The target was a PadR N-terminal domain-containing transcription regulator from Actinomycetes, with the sequence: MSGPPVVTGPMLEVLAVLLEAFTAQEQPHGWAIVKATRRSGPTVYDALDRLEDAGWVTARWEDPLPGTVKARRRFYTLTPTARAEAMALVGEMRQARSVLGSNPLPGTA

The starting binder was an antibody Fv: VH: EVQLVQSGAEVKKPGASVKVSCKASGYNFTDLPLHWVRQAPGQGLEWIGYIDTDLGSTTYRRKFQGRVTMTADTSTSTVYMELSSLRSEDTAVYYCARLYQPDDPNDDYYWGQGTLVTVSS VL: DVQVTQSPSSLSASVGDRVTITCRSSQSLSRRGGINLLSWYLHKPGKAPQLLIYEGSNRASGVPDRFSGSGSGTDFTLTISSLQPEDFATYYCQQDWWEPYTFGQGTKVEIK

A model of the two together, with the target as the first chain:
């Protein structure tokens, strides 16, 4: 188990997207996560990279199209070992949002 | 085969608006954003912004904010870029493009043929 | 905005010459895993830009072996090992990491 990461607002939002995708039996690619969080690409990709380094997220490359040697997309999944802690952190974020009002998932700085 | 086909050249007077179309084919239109880039005579390439072809959300370079509007029509696989309050310095060739996307690193990289917009009094 | 500056602004060269163009970014373009989010393009008047290099060092499909990209972080180099007649064009780098996705000002490679 890697050491605990410093979990930022963008990382929490990415975790929320990945938990929802896991429940829906989906594996979103990076652009889909950018869309879902409404954050900039660099913000989301940095968050994904940090989560991957911490062992909370794994990624796989989509199989290439016939006749190519490169993957087209990278898909992301929560690791089983991180799922419970991710659920707890996202739950705390959602509870704090409920107390502060009904705003959609904001960036918590 | 991926193709991005743009509408034809336009001549406009200062203060007018122009709307350039870009029809995509050969890939799933909603999978990737489309970008707009321009080149004025004697100048380098300038990124304008992109549109998420699925959700219709946009990101514009600050200098164009308030003058540019991008839209997408998924039923025709076409994006539009409208530039308002035209000035002579908006004279340029305008390109739509599929540019590099993080986590999608492939050489599946395409530009439209370009649309010349001329703004002259 | 992240500034991307090319050097030189122009150069004159002969067929067969080795040509080197540099691109410097005001912020690091390195992503984790050794990926550098910088692309190189060739652009001729009347034609759409042509991708040469992506991710700092990967040649796009159909691009001849004489083109190579190198560098990391803030400093990148495009090298043409033996210039050919079709290589006289303007070359651009573009950073792909920070919005807005800015281009360098261009390097015009002219025949001597």
């Amino acid at each position: 188990m890697s050491g605990p990461p410093v979990v930022t607002g963008p990382m929490l939002e990415v975790l929320a997207v990945l938990l929802e995708a896991f429940t829906a039996q989906e594996q979103p690619h990076g652009w889909a996560i950018v869309k879902a969080t409404r954050r900039s690409g660099p913000t989301v990709y940095d968050a994904l990279d940090r989560l991957e380094d911490a062992g909370w997220v794994t990624a796989r490359w989509e199989d290439p199209l016939p006749g190519t040697v490169k993957a087209r997309r990278r898909f992301y999944t929560l690791t089983p070992t991180a799922r419970a802690e991710a659920m707890a952190l996202v739950g705390e974020m959602r509870q704090a949002r409920s107390v502060l009002g009904s705003n959609p998932l904001p960036g918590t700085a | 085969e991926v193709q991005l086909v743009q509408s034809g050249a336009e001549v406009k007077k200062p203060g007018a608006s122009v709307k350039v179309s870009c029809k995509a084919s050969g890939y799933n239109f909603t999978d990737l954003p489309l970008h707009w880039v321009r080149q004025a005579p004697g100048q380098g390439l300038e990124w304008i912004g992109y549109i998420d072809t699925d959700l219709g959300s946009t990101t514009y370079r600050r200098k164009f904010q308030g003058r540019v509007t991008m839209t997408a029509d998924t039923s025709t696989s076409t994006v539009y870029m409208e530039l308002s309050s035209l000035r002579s310095e908006d004279t340029a060739v305008y390109y739509c493009a599929r540019l590099y996307q993080p986590d999608d690193p492939n050489d599946d990289y395409y530009w439209g043929q370009g649309t010349l917009v001329t703004v002259s009094s | 905005d992240v500034q991307v500056t090319q050097s030189p602004s122009s150069l004159s060269a002969s067929v067969g010459d080795r040509v080197t163009i540099t691109c410097r970014s005001s912020q690091s373009l390195s992503r984790r895993g050794g990926i550098n989010l910088l692309s190189w393009y060739l652009h001729k008047p009347g034609k759409a830009p042509q991708l040469l290099i992506y991710e700092g060092s990967n040649r796009a499909s159909g691009v001849p072996d004489r083109f190579s990209g190198s560098g990391s972080g803030t400093d990148f180099t495009l090298t043409i090992s033996s210039l050919q007649p079709e290589d006289f064009a303007t070359y651009y780098c573009q950073q792909d990491w920070w919005e807005p996705y800015t281009f360098g000002q261009g390097t015009k490679v002219e025949i001597k």

The site combined an aromatic and nonpolar patch on the target (W31, P42, Y45 and W61) with basic residues (K35, R73 and R74) and an acidic helical face (D49 and D53). VH covered the aromatic and basic residues, while VL met P42, Y45 and the acidic face. Binder residues are marked VH or VL and numbered sequentially along each chain, and unmarked residues belong to the target. All structures were modeled, so every effect on binding is a prediction rather than a measurement. Each mutant was compared with the best design up to that point, called the parent sequence.

## Mutant 1: VH L55H+P102H+D103P

In CDR-H2, VH L55 lay against K35. In CDR-H3, VH P102 made a backbone hydrogen bond to Y45, while VH D103 contacted Y45 and hydrogen-bonded to Y76 and, backbone to backbone, to R74.

The predicted effect of these mutations on binding was detrimental, and they were dropped. No reliable pose emerged. Proline lacks an amide hydrogen and restricts the backbone, so it may have disrupted the pairing with R74, although it was not tested alone.

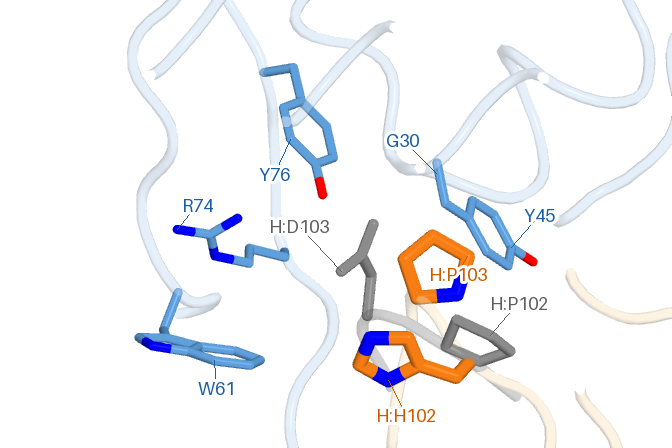
VH D103P+P102H near Y45, R74 and Y76, with old side chains in gray, new ones in orange and target residues in blue. Here and below, any dashes link polar atoms that lie close in one sampled model; the description keeps to bonds found in a majority of the models.

## Mutant 2: VH Q101V + VL R32K+E99D

VH Q101 in CDR-H3 touched W31 and hydrogen-bonded to Y45. VL R32 in CDR-L1 formed a salt bridge with D53, and VL E99 in CDR-L3 rested on P42.

The triple substitution reduced predicted affinity and was not kept. Both VL mutations preserved charge, leaving side-chain shape and reach as possible causes, but the model was too uncertain to locate the problem.

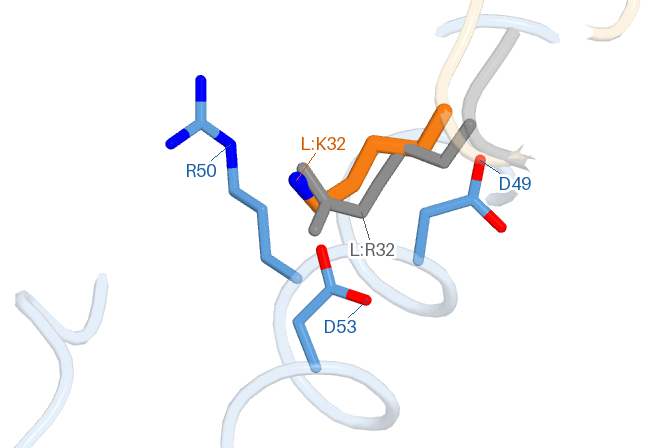
VL R32K, superimposed on the parent pose, near D49, R50 and D53.

## Mutant 3: VH Q101Y+D103G+D104I

These CDR-H3 mutations replaced VH Q101, which contacted W31 and Y45, VH D103, which bonded to R74 and Y76, and VH D104, which only grazed R72 and R73.

If tested, this mutant would be expected to fall far behind the parent sequence, which was retained. Its contacts could not be assigned. Removing two acidic side chains near target arginines, while loosening the loop with glycine, offered a plausible explanation.

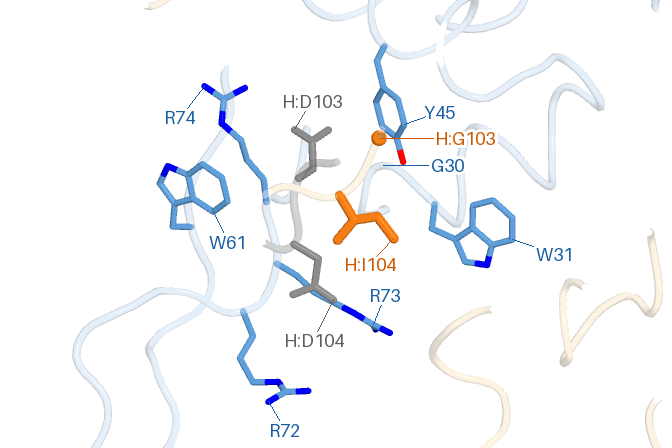
VH D103G+D104I, superimposed on the parent pose, near Y45, R72, R73 and R74.

## Mutant 4: VH Q101I+N106D + VL E99K

VH Q101 met W31 and Y45, VH N106 in CDR-H3 lightly brushed A71 and R72, and VL E99 contacted P42.

With these mutations, predicted binding came out weaker than for the parent sequence, and none was retained. The complex was not modeled reliably, so this mutant alone could not separate the two charge changes from the loss of glutamine.

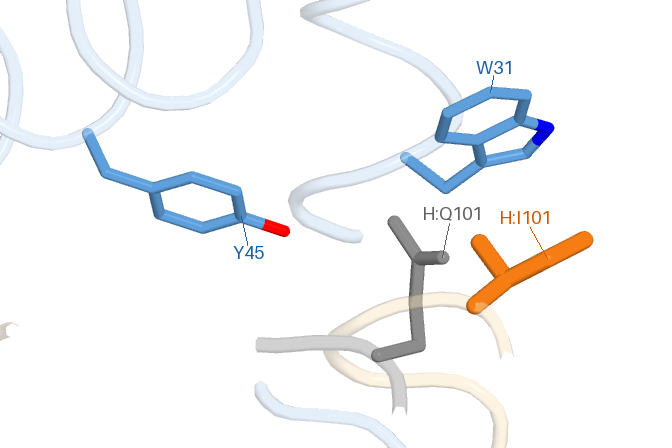
VH Q101I beside W31 and Y45.

## Mutant 5: VH D104G+D108G + VL R32K

In CDR-H3, VH D104 sat at the margin of the interface and VH D108 had no consistent target contact. VL R32 touched D49 and paired with D53.

In this variant, modeled recognition of the target was intact but no better, so the parent sequence stood. VL K32 preserved the D53 salt bridge, and VH G104 only skimmed W61, R72 and R73. Neither aspartate appeared essential in this background.

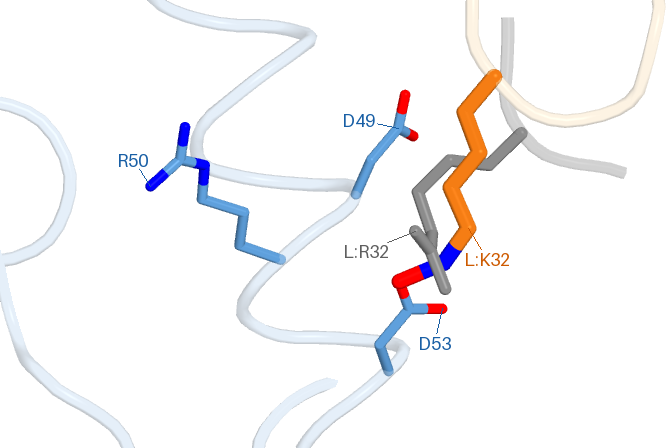
VL R32K beside D49, R50 and D53.

## Mutant 6: VH Q101I

This mutation from mutant 4 was now made alone, replacing the glutamine that lay against W31 and hydrogen-bonded to Y45.

The prediction classified VH Q101I as affinity-neutral, and it was not adopted. Isoleucine kept the W31 contact without the hydrogen bond, suggesting that packing sufficed here. The decline in mutant 4 therefore probably involved VH N106D, VL E99K or the combination.

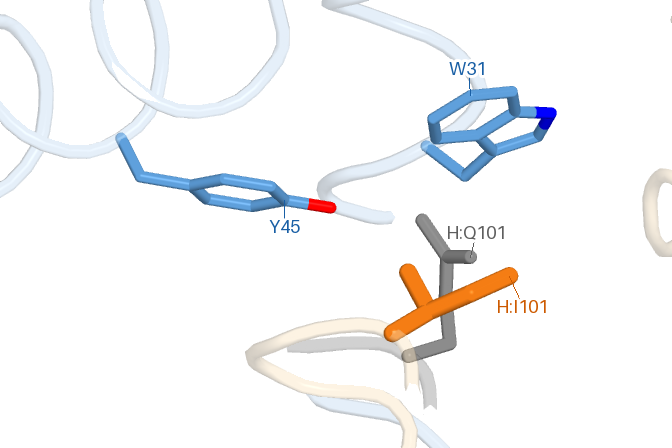
VH Q101I with neighboring W31 and Y45.

## Mutant 7: VH L32A+D103A + VL R31G

VH L32 in CDR-H1 scarcely reached R73, whereas VH D103 engaged Y45, R74 and Y76. VL R31 in CDR-L1 lay against Y45 and formed a salt bridge with D49.

The computed effect on binding was strongly detrimental, and the mutant was discarded. No dependable pose was obtained. Truncating two well-connected side chains around Y45 was a likely cause, but their individual costs were unresolved.

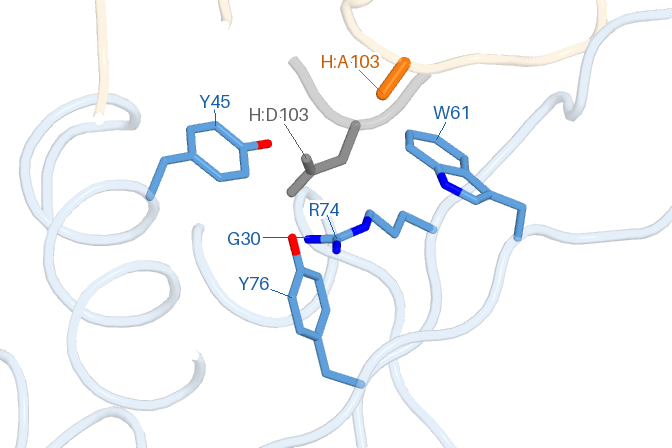
VH D103A, superimposed on the parent pose, near Y45, R74 and Y76.

## Mutant 8: VH P102L

VH P102 rested against Y45 and hydrogen-bonded to it through the backbone.

The substitution was neutral with respect to predicted affinity, leaving the parent sequence unchanged. Leucine kept both interactions, although the neighboring VH Q101 lost its hydrogen bond to Y45. The proline ring itself thus seemed dispensable.

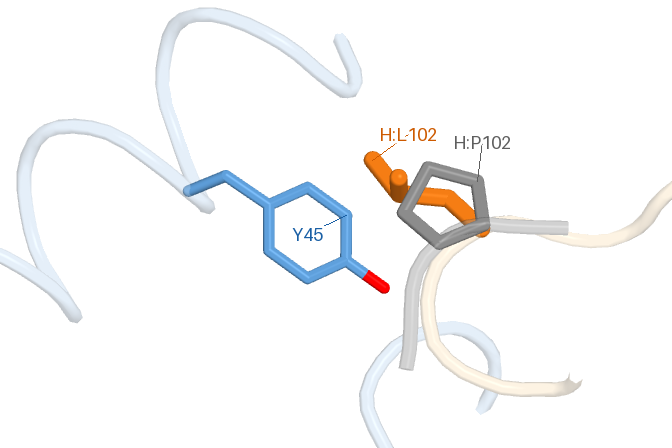
VH P102L beside Y45.

## Mutant 9: VL R31Q

VL R31 contacted Y45 and paired with D49, but also sat close to the like-charged R74.

In a binding test, VL R31Q would be expected to trail the parent sequence, and it was rejected. The new contacts were uncertain. Because glutamine is uncharged, losing the D49 salt bridge probably outweighed any relief of repulsion from R74.

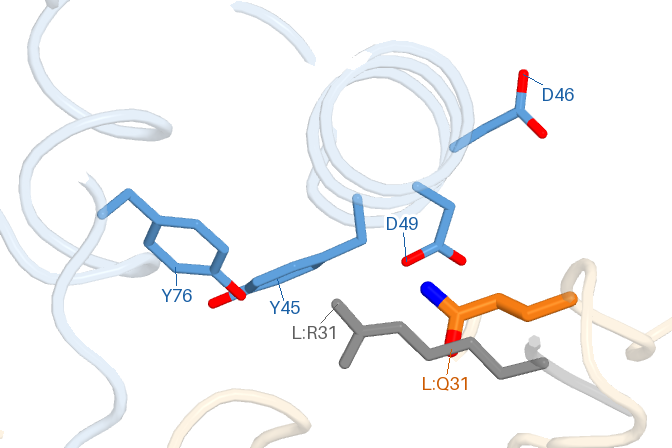
VL R31Q among Y45, D46, D49 and Y76.

## Mutant 10: VL E99Y

VL E99 placed a charged CDR-L3 side chain against the nonpolar, helical P42.

With VL E99Y, predicted binding came out far stronger, and this mutant became the parent sequence. Tyrosine kept the P42 contact, and the pose shifted. VH D103 gained contact with R73 and a hydrogen bond to the R74 backbone, and VH L55 reached R38. Meanwhile, VH D31 lost its R73 salt bridge, and VH Y50 and VH D52 left W31. Aromatic rings stack well on proline, which may explain the gain, though the wider rearrangement could also have contributed.

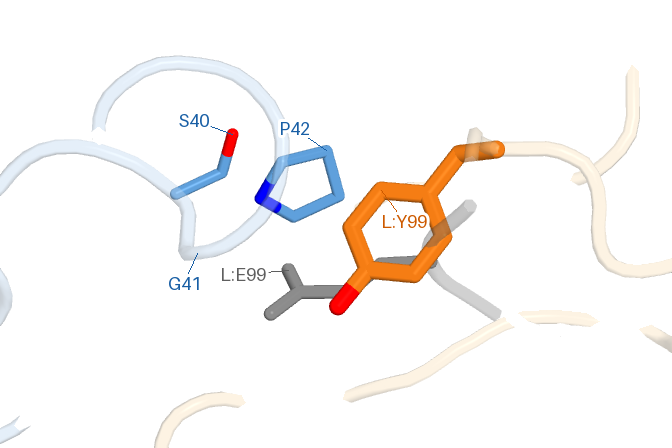
VL E99Y beside S40, G41 and P42.

## Mutant 11: VH P102F+D107S + VL R32K

In the new parent sequence, VH P102 still met Y45, and VH D107 in CDR-H3 touched K70 and hydrogen-bonded to the A71 backbone. VL R32 formed salt bridges with both E52 and D53.

Modeled recognition was poorer in this variant, which was set aside. VH F102 added contact with W61, but VH S107 only grazed A71, VL K32 lost the E52 bridge, and VH D103 lost a hydrogen bond to Y45. These polar losses may have outweighed the gains. Lysine had been tolerated in mutant 5, where there was only the D53 bridge to preserve.

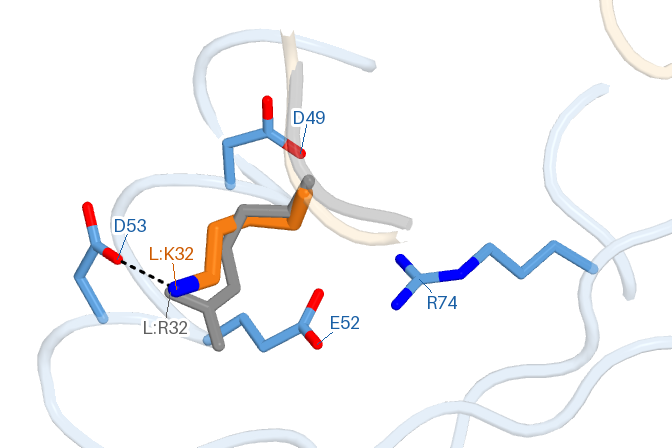
VL R32K near D49, E52, D53 and R74.

## Mutant 12: VH D107S + VL W98Y+Y99K

VH D107 engaged the target loop at K70 and A71. In CDR-L3, VL W98 contacted P42 and D46, and VL Y99 lay on P42.

The prediction classified this mutant as strongly affinity-reducing, and it was discarded. No trustworthy pose was available. Given mutant 10, removal of VL Y99 was a likely contributor, although the other mutations could not be excluded.

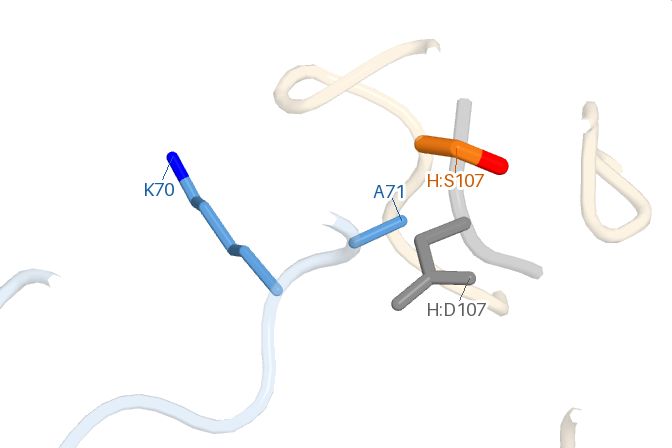
VH D107S beside K70 and A71.

## Mutant 13: VH D104G

In the current parent sequence, VH D104 made no persistent contact with the target.

The predicted effect of VH D104G on binding was detrimental, so the parent sequence was kept. Glycine lightly touched W31 and R73, while the adjacent VH D103 gained a backbone hydrogen bond to H29 and lost its bond to Y45. An indirect effect on loop shape was plausible, and apparently depended on context, since mutant 5 had tolerated the same glycine.

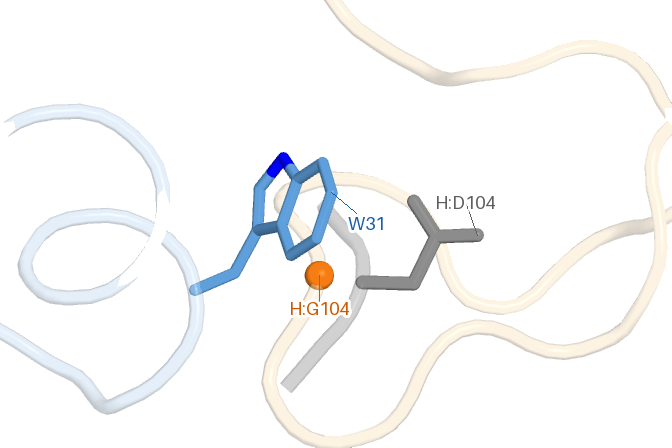
VH D104G near W31.

## Mutant 14: VH P102L+D104G + VL W98D

VH P102 contacted and hydrogen-bonded to Y45, VH D104 had no stable target partner, and VL W98 lay against P42 and D46.

The triple substitution enhanced predicted affinity, and all three mutations were carried forward. VH L102 touched Y45 without the backbone hydrogen bond, VH G104 brushed W31 and R73, and VL D98 kept contact with P42. VH D103 gained the H29 bond and packing against R74, this time retaining its Y45 bond. VL R31 added a salt bridge with D46 and no longer sat near R74, though it lost packing against D49, and VH L55 left R38. Removing the bulky tryptophan may have opened D46 to VL R31, but VL W98D was never tested alone, so the gain belonged to the combination.

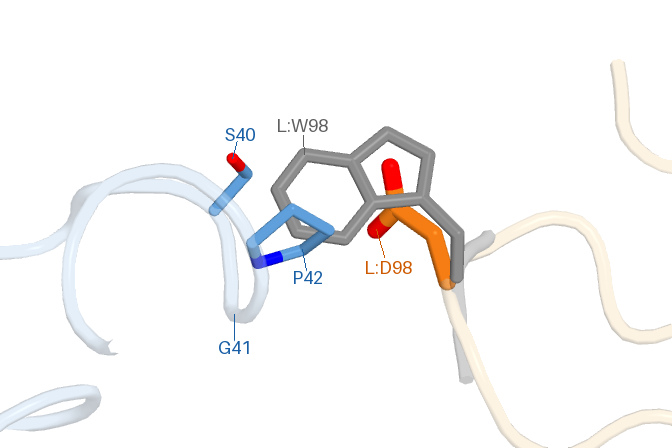
VL W98D near S40, G41 and P42, with the previous binder superimposed on the new pose.

## Final design and target preferences

The best design carried VH P102L+D104G + VL W98D+E99Y, had a confidently modeled interface, and was predicted to bind far better than the starting Fv. Its sequence was: VH: EVQLVQSGAEVKKPGASVKVSCKASGYNFTDLPLHWVRQAPGQGLEWIGYIDTDLGSTTYRRKFQGRVTMTADTSTSTVYMELSSLRSEDTAVYYCARLYQLDGPNDDYYWGQGTLVTVSS VL: DVQVTQSPSSLSASVGDRVTITCRSSQSLSRRGGINLLSWYLHKPGKAPQLLIYEGSNRASGVPDRFSGSGSGTDFTLTISSLQPEDFATYYCQQDWDYPYTFGQGTKVEIK

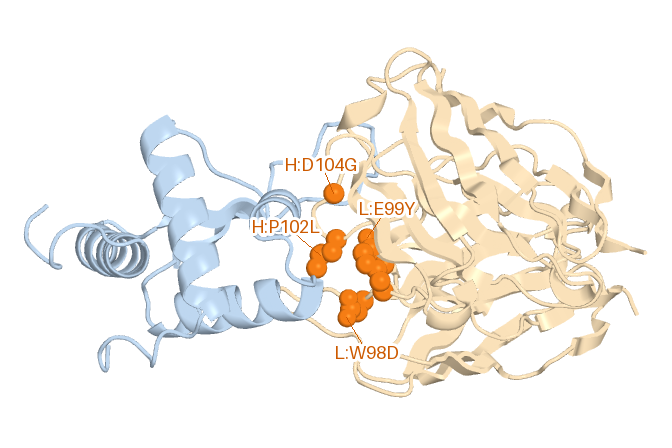
The final complex, with the target in pale blue, the binder in pale orange and side chains differing from the start as orange spheres.

The predictions favored an aromatic side chain at VL 99, near P42. Tyrosine there gave the only gain from a single mutation, although it was not among the main contacts of the final model, where VL W97 and VL D98 covered P42. They also favored complementary charges: arginines at VL 31 and VL 32 against D46, D49, E52 and D53, and aspartates at VH 54 and VH 107 against K35 and K70.

At the center, the models favored aspartate at VH 103, hydrogen-bonded to H29, G30, Y45 and R74. VH 101 and VH 102 supplied packing against W31 and Y45, with glutamine or isoleucine accepted at the first and proline or leucine at the second. The predictions argued directly against neutralizing VL R31 and, on evidence from combined mutations only, against replacing VH D103 or VH D107 or placing lysine at VL 99. Glycine at VH 104 was accepted only alongside other mutations.